The binder covers a patch of β-strands and an adjoining arginine-rich loop on a thioesterase domain-containing protein from the bacterial candidate phyla. It is an 86-residue minibinder that meets this surface mainly through its first and third helices. All structures and outcomes here are computed predictions, not laboratory measurements.

Target sequence: MRSRDPSAVPAVLRARLESEPWAHALGVEYEEIGPGYCRVALTLQPHMLNYQGYPHGGVIFSLADVAFGAACNSHGETAVALTMTITFLATVAPGLRLIAEGQERKQGRRAGFYDIRVRTADGAPVASVSCLSHRVTKRPKSPWSTQSPSTGPGATRTP

Starting binder, which is the first lead: GDEVSEDELFEGFVKLMDAYDKLMDVLYGDDDDEDEEEVDLDEAIEVVEEFRELLKKSDGPSSDVKEVFRKMVLQILRIVRILRNQ

Folding the sequences together gives this model.
Amino acid sequence: MRSRDPSAVPAVLRARLESEPWAHALGVEYEEIGPGYCRVALTLQPHMLNYQGYPHGGVIFSLADVAFGAACNSHGETAVALTMTITFLATVAPGLRLIAEGQERKQGRRAGFYDIRVRTADGAPVASVSCLSHRVTKRPKSPWSTQSPSTGPGATRTP
Amino acid sequence: GDEVSEDELFEGFVKLMDAYDKLMDVLYGDDDDEDEEEVDLDEAIEVVEEFRELLKKSDGPSSDVKEVFRKMVLQILRIVRILRNQ
Repeated sequence: MRSRDPSAVPAVLRARLESEPWAHALGVEYEEIGPGYCRVALTLQPHMLNYQGYPHGGVIFSLADVAFGAACNSHGETAVALTMTITFLATVAPGLRLIAEGQERKQGRRAGFYDIRVRTADGAPVASVSCLSHRVTKRPKSPWSTQSPSTGPGATRTP
Repeated sequence: GDEVSEDELFEGFVKLMDAYDKLMDVLYGDDDDEDEEEVDLDEAIEVVEEFRELLKKSDGPSSDVKEVFRKMVLQILRIVRILRNQ
């Protein structure tokens, strides 16, 4: 039985993307993953505030990074970050829920361009992140393996 | 001779992405049934130079988008340097 929905990400891939350890450690919630797309949420906790009582910029960046990672890997080909550039647009009161929404703008054979928008739950802009991804041609092995991969893209001739 | 539209700038960026893709194919030997060893490095530099001119003429994109564009330019130039040292 084959199910093919162009707007859907296969369940196995979705489960793998949602297993991101950094997202789990932060308490990030995956709300939606689609082709080239991811929406995640985070409720700010006291330990995520900087010494002035505002959300730590690193937490905001991490939320955006989680969205970007799922979006750029949603097609099933392994992609890594090439660059991410954040612009902080506004401060946010403690205790608020933040939403990061990653959207593919352009995808070539290797390079991909993604926009990530971080907003409060009521839609007020918090940060904008522009990202480049790079698709690797060979899936790297787990970093915990004794067979550490050659991490450069190992070319194999396509048939 | 006025400003470049955002659409024109992004079309120029697609050419930059194509150049990056071709150079990475050669650098990592990953693809391209054609012989990539003789990829035209001067042509890649011309694509970069053309894009730099488009970027200078554009007011439109936010600073984070412009910085990503500049990073792609730098990546292409770095790869060209690597390939010339082979």

The first candidate combines the binder substitutions D25A, M72W and Q75Y. D25 forms salt bridges with target R109 and R110, while M72 and Q75 rest on target L132 and L82, respectively. Predicted binding strength is far lower than for the current lead, and no reliable binding mode emerges. Lost charge pairing or crowding by the new rings could be responsible.

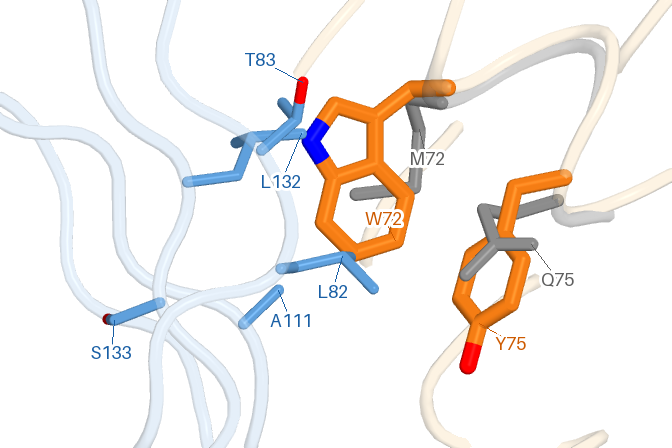
M72W and Q75Y are overlaid on the lead's pose near target L82, T83 and L132, with old side chains gray, new ones orange and target residues blue. In every panel, a dashed line is a polar contact in that particular model; the text goes by what most predictions agree on, which may be fewer bonds.

D64Y replaces a helix 3 aspartate that touches target T85 and hydrogen-bonds to S128 and S130. Judged against the current lead, it confers diminished predicted binding. The tyrosine lies against target T87 without those hydrogen bonds, and binder E67 loses contact with T85. A bulky ring seems poorly suited to this hydroxyl-rich patch.

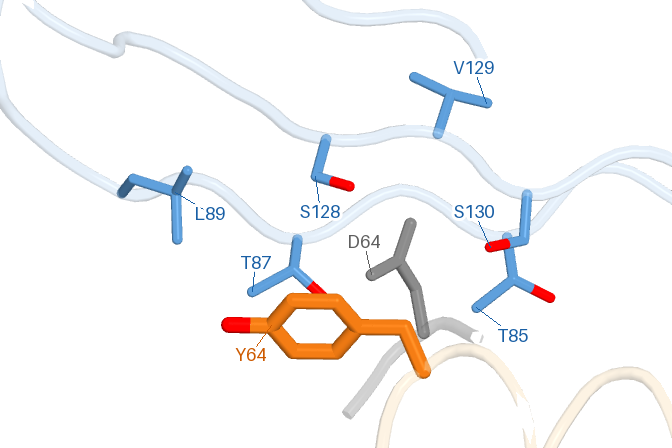
D64Y is shown with target T85, T87, S128 and S130.

The next candidate carries E6I, D21N and E67M. E6 grazes target R105, D21 hydrogen-bonds to the backbone of target R109 and A111, and E67 rests on target T85. If these are introduced, binding is expected to weaken sharply. The binder cannot be placed with confidence. Removing the charge at position 21 is a plausible cause, though it is not isolated.

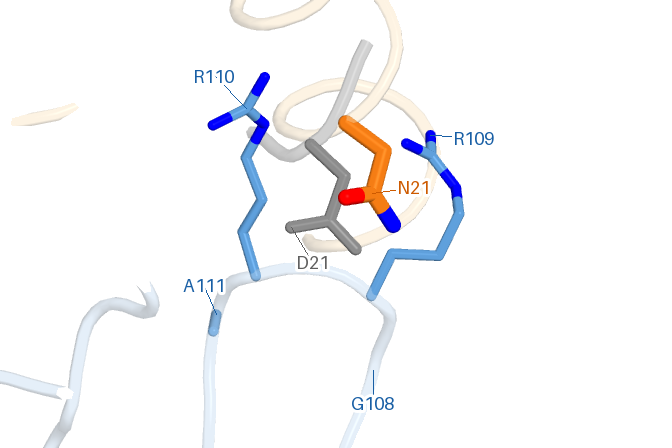
D21N is overlaid on the lead's pose beside target R109, R110 and A111.

Y20F and D64E come together. Y20 contacts target L82, A111 and H134 and hydrogen-bonds to H134, while D64 bonds to the target serines. This variant is modelled as a far worse binder than the current lead, with no dependable pose. Phenylalanine lacks the hydroxyl for the H134 bond, but this candidate cannot separate that loss from the lengthening of residue 64.

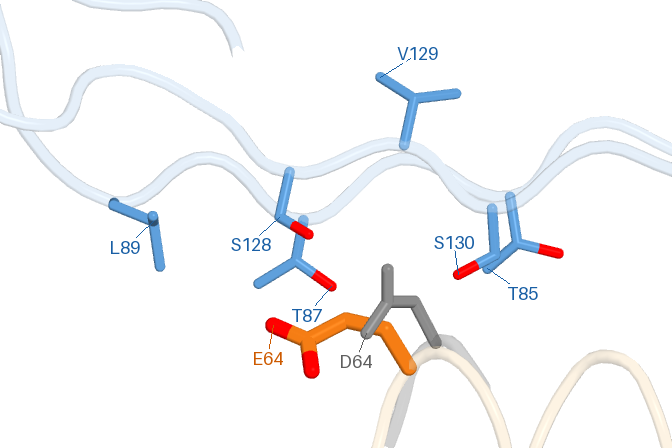
D64E is shown with target T85, T87, S128 and S130.

M24F alters a helix 1 residue lying against target R110 and H134. The substitution increases the binder's predicted affinity and is carried forward. F24 keeps the same partners, and its flat ring probably fits the guanidinium and imidazole groups better than flexible methionine does. Elsewhere, binder F69 gains contact with target F113, and D21 no longer packs against R109.

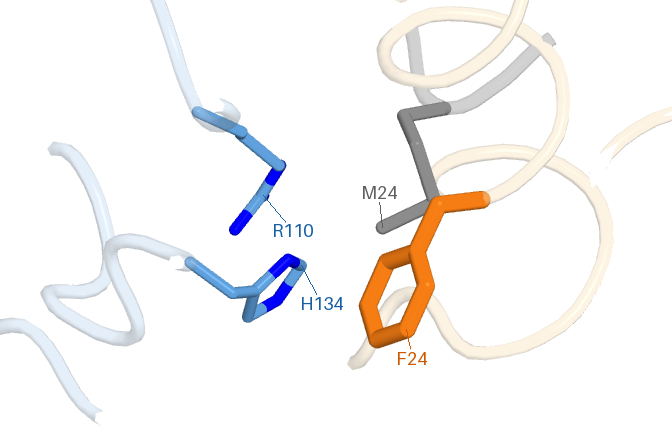
M24F is shown with target R110 and H134.

Y20K replaces the tyrosine, which in the new lead rests on target A111 and H134 and bonds to the latter. It produces much weaker predicted binding, and the binder's position becomes uncertain. Both variants at this position lack the phenolic hydroxyl, suggesting that it matters. Lysine also removes the ring and brings positive charge near the arginine loop.

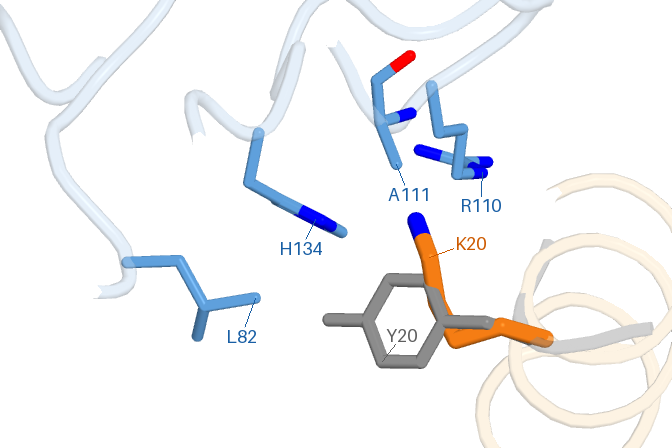
Y20K is overlaid on the lead's pose near target L82, A111 and H134.

D21Q changes the aspartate that now hydrogen-bonds to the backbone of target R109, R110 and A111. Computed binding strength falls far below that of the current lead, with no credible pose. Together with the D21N candidate, this suggests that the loop needs a short carboxylate to accept bonds from its backbone NH groups, a role that neutral amides fill less well.

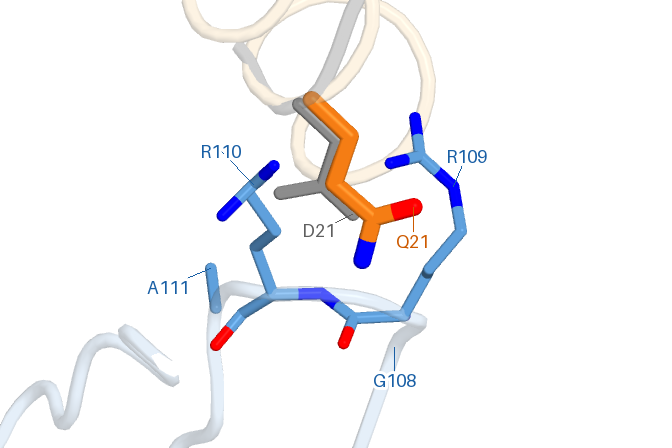
D21Q is overlaid on the lead's pose beside target G108, R109, R110 and A111.

F13H alters a ring that sits on target F113 and L132. Relative to the current lead, it confers greatly diminished predicted binding. No trustworthy arrangement of the complex is found. Histidine is smaller and more polar, and probably covers this hydrophobic patch poorly.

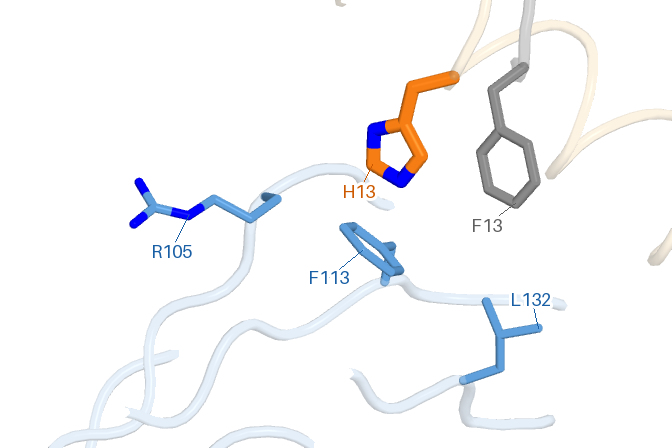
F13H is shown with target R105, F113 and L132.

The next candidate pairs D64E with F69H. D64 touches target T85 and bonds to S128 and S130, while F69 lies against target F113. With both introduced, binding is expected to improve, and this becomes the current lead. E64 hydrogen-bonds to target T87 and S128, whereas H69 makes no stable contact. Binder M17 gains target F113 and V68 gains C131, while contacts from E6 to R105, M17 to Q107 and V65 to F113 disappear. Glutamate's longer reach may help, though neither substitution is tested alone. Its tolerance here also points to Y20F as the likelier liability in the earlier pairing.

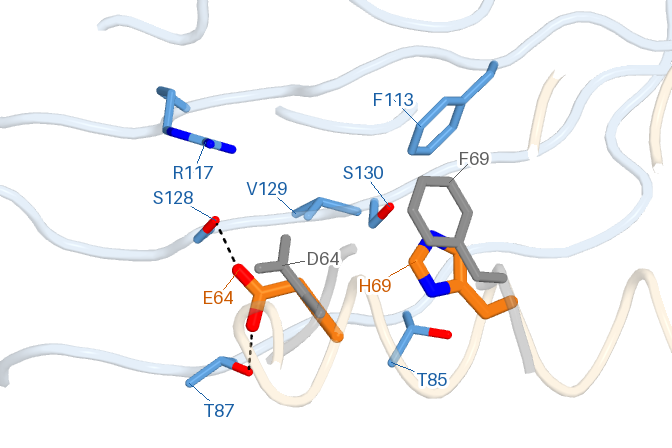
D64E and F69H are shown with target T85, T87, F113, S128 and S130.

F10Y and D33F alter a ring lying on target R105, K106 and F113 and a loop residue with no stable target contact. The variant is predicted to be a far worse binder than the current lead. The binder shifts, Y10 retains only K106, and F33 remains unengaged. Binder D30 gains a salt bridge to target R110, but M17 loses F113 and S63 loses its bond to T87. The added hydroxyl may not fit at position 10, although D33F could contribute.

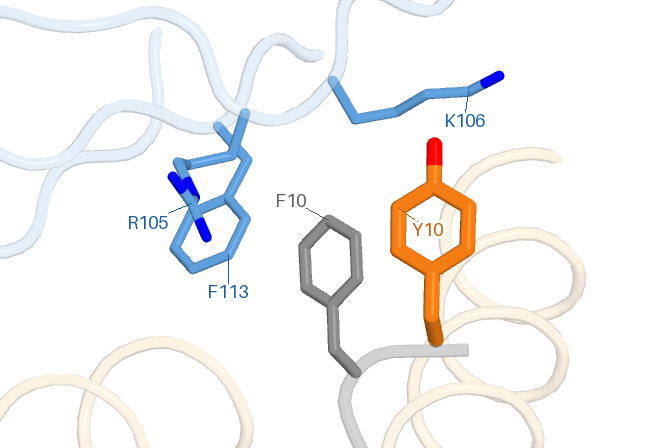
F10Y is shown with target R105, K106 and F113.

M17N replaces a methionine spanning target K106, A111, G112 and F113. It greatly decreases predicted affinity and leaves the pose unresolved. Short, polar asparagine presumably cannot fill the space that methionine occupies against this strand.

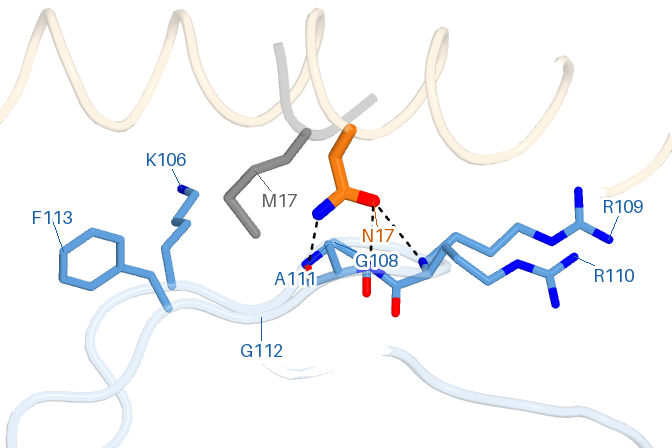
M17N is shown with target K106, A111, G112 and F113.

D32E lengthens a binder loop residue that has no lasting target contact. Predicted binding is essentially unaltered, and the current lead stays. E32 is likewise unengaged, as might be expected of a conservative change outside the interface. The loss of binder V68's contact with target C131 has no evident cost.

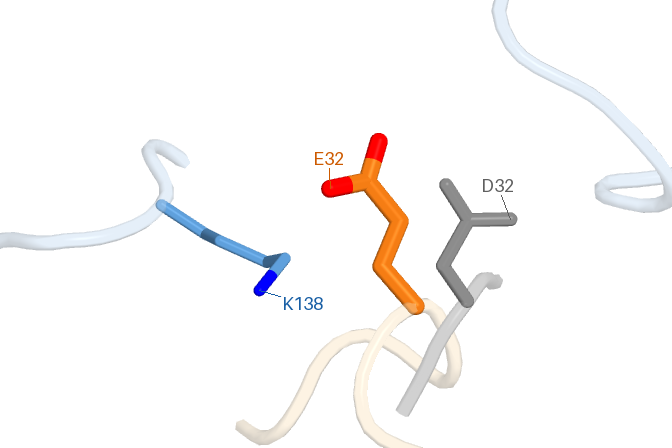
D32E is shown with target K138.

V65L, V68G and H69F all fall in helix 3. V65 grazes target F113 and S130, V68 sits on F113, S130, C131 and L132, and H69 is unengaged. Predicted binding strength is far lower than for the current lead. L65 and F69 both reach F113, but G68 hardly meets the surface. Despite some gains elsewhere, binder F13 loses target L132, M17 loses F113 and D21 loses its bond to R109. Glycine probably leaves a cavity and destabilizes the helix, though its effect is not isolated.

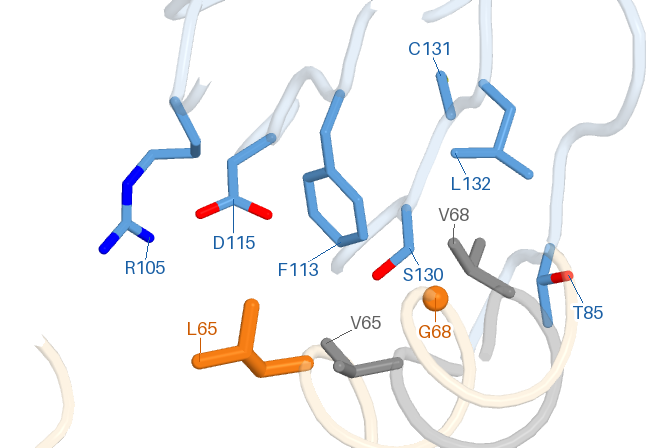
V68G and V65L are shown with target F113, S130, C131 and L132.

V26Q, D33N and L54M change binder residues in helix 1, the following loop and helix 2, none in steady contact with the target. Judged against the current lead, they confer improved predicted binding, and all are carried forward. N33 just brushes target R109, Q26 and M54 remain unengaged, and binder V68 loses target C131. The contacts do not explain the gain.

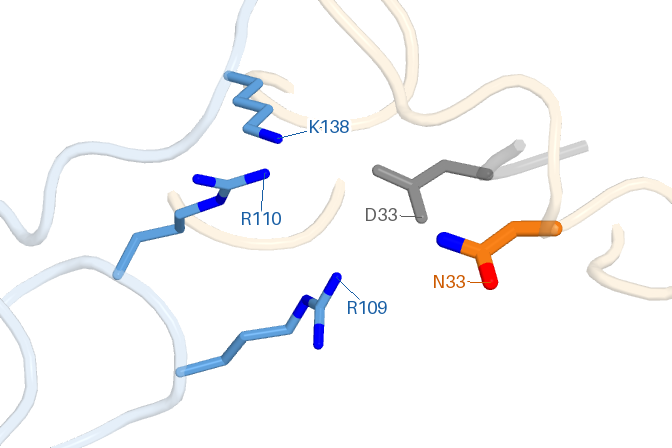
D33N is shown with target R109, R110 and K138.

Another candidate combines D30E, D32E and V65L. D30 lightly touches target R109, D32 is unengaged, and V65 skims target F113 and S130. With these in place, binding is expected to weaken. E30 makes no stable contact, nor does E32, while L65 presses on F113 and binder F10 loses target K106. Since D32E alone was neutral, D30E or V65L is the likelier cause, with leucine perhaps crowding the packing around F113.

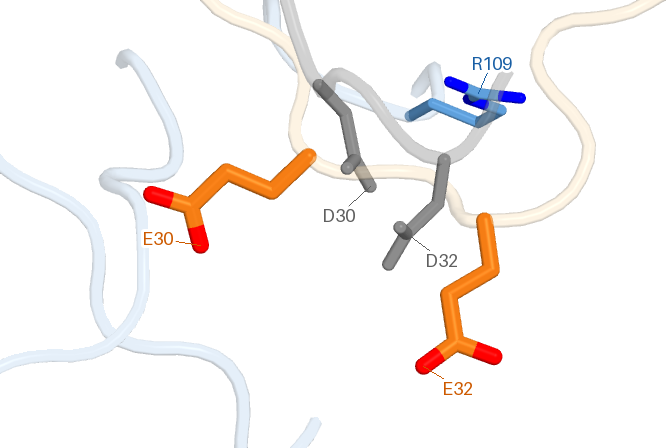
D30E and D32E are shown with target R109.

L27M and Y28F, at positions with no stable target contact in the current lead, accompany E64D, which shortens the glutamate bonded to target T87 and S128. This variant is modelled as a worse binder than the current lead. M27 and F28 stay unengaged, while D64 bonds to S128 and S130 but no longer to T87. That fits a preference for glutamate without proving it.

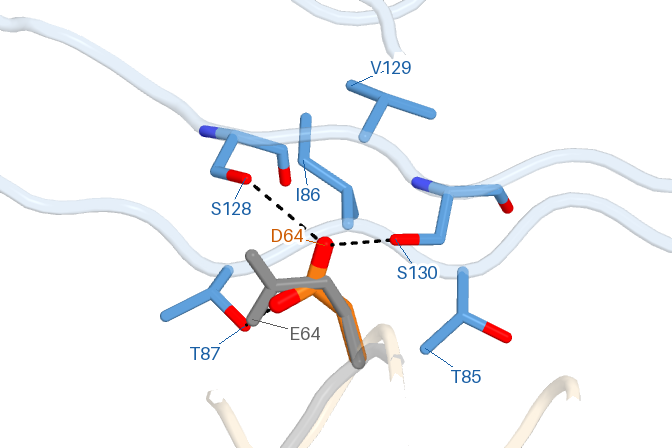
E64D is shown with target T85, T87, S128 and S130.

The best design overall carries M24F, V26Q, D33N, L54M, D64E and F69H. It is predicted to bind far better than the starting binder, through a confidently modelled interface.

Final sequence: GDEVSEDELFEGFVKLMDAYDKLFDQLYGDDDNEDEEEVDLDEAIEVVEEFREMLKKSDGPSSEVKEVHRKMVLQILRIVRILRNQ

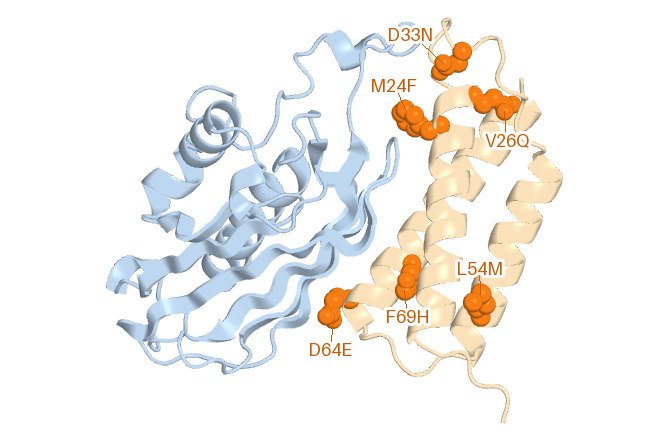
The final complex shows the target in pale blue and the binder in pale orange, with side chains that differ from the start as orange spheres.

The predictions favor a hydrophobic center flanked by polar anchors. Binder F10, F13, M17 and V68 cover target F113 and its neighbors, with M72 on L132. At the target's arginine loop, the favored residues are a short carboxylate at binder position 21 for the backbone and D25 for R109 and R110. Beside target H134, they are tyrosine at position 20 and phenylalanine at 24. Around target T85, T87 and S128, position 64 suits an acidic side chain, probably glutamate. The predictions argue against polar or much smaller residues in the center, loss of the charge at 21 or the hydroxyl at 20, and a bulky ring at 64. Extra bulk at 65, 72 and 75 is also suspect, although it was tried only alongside other substitutions.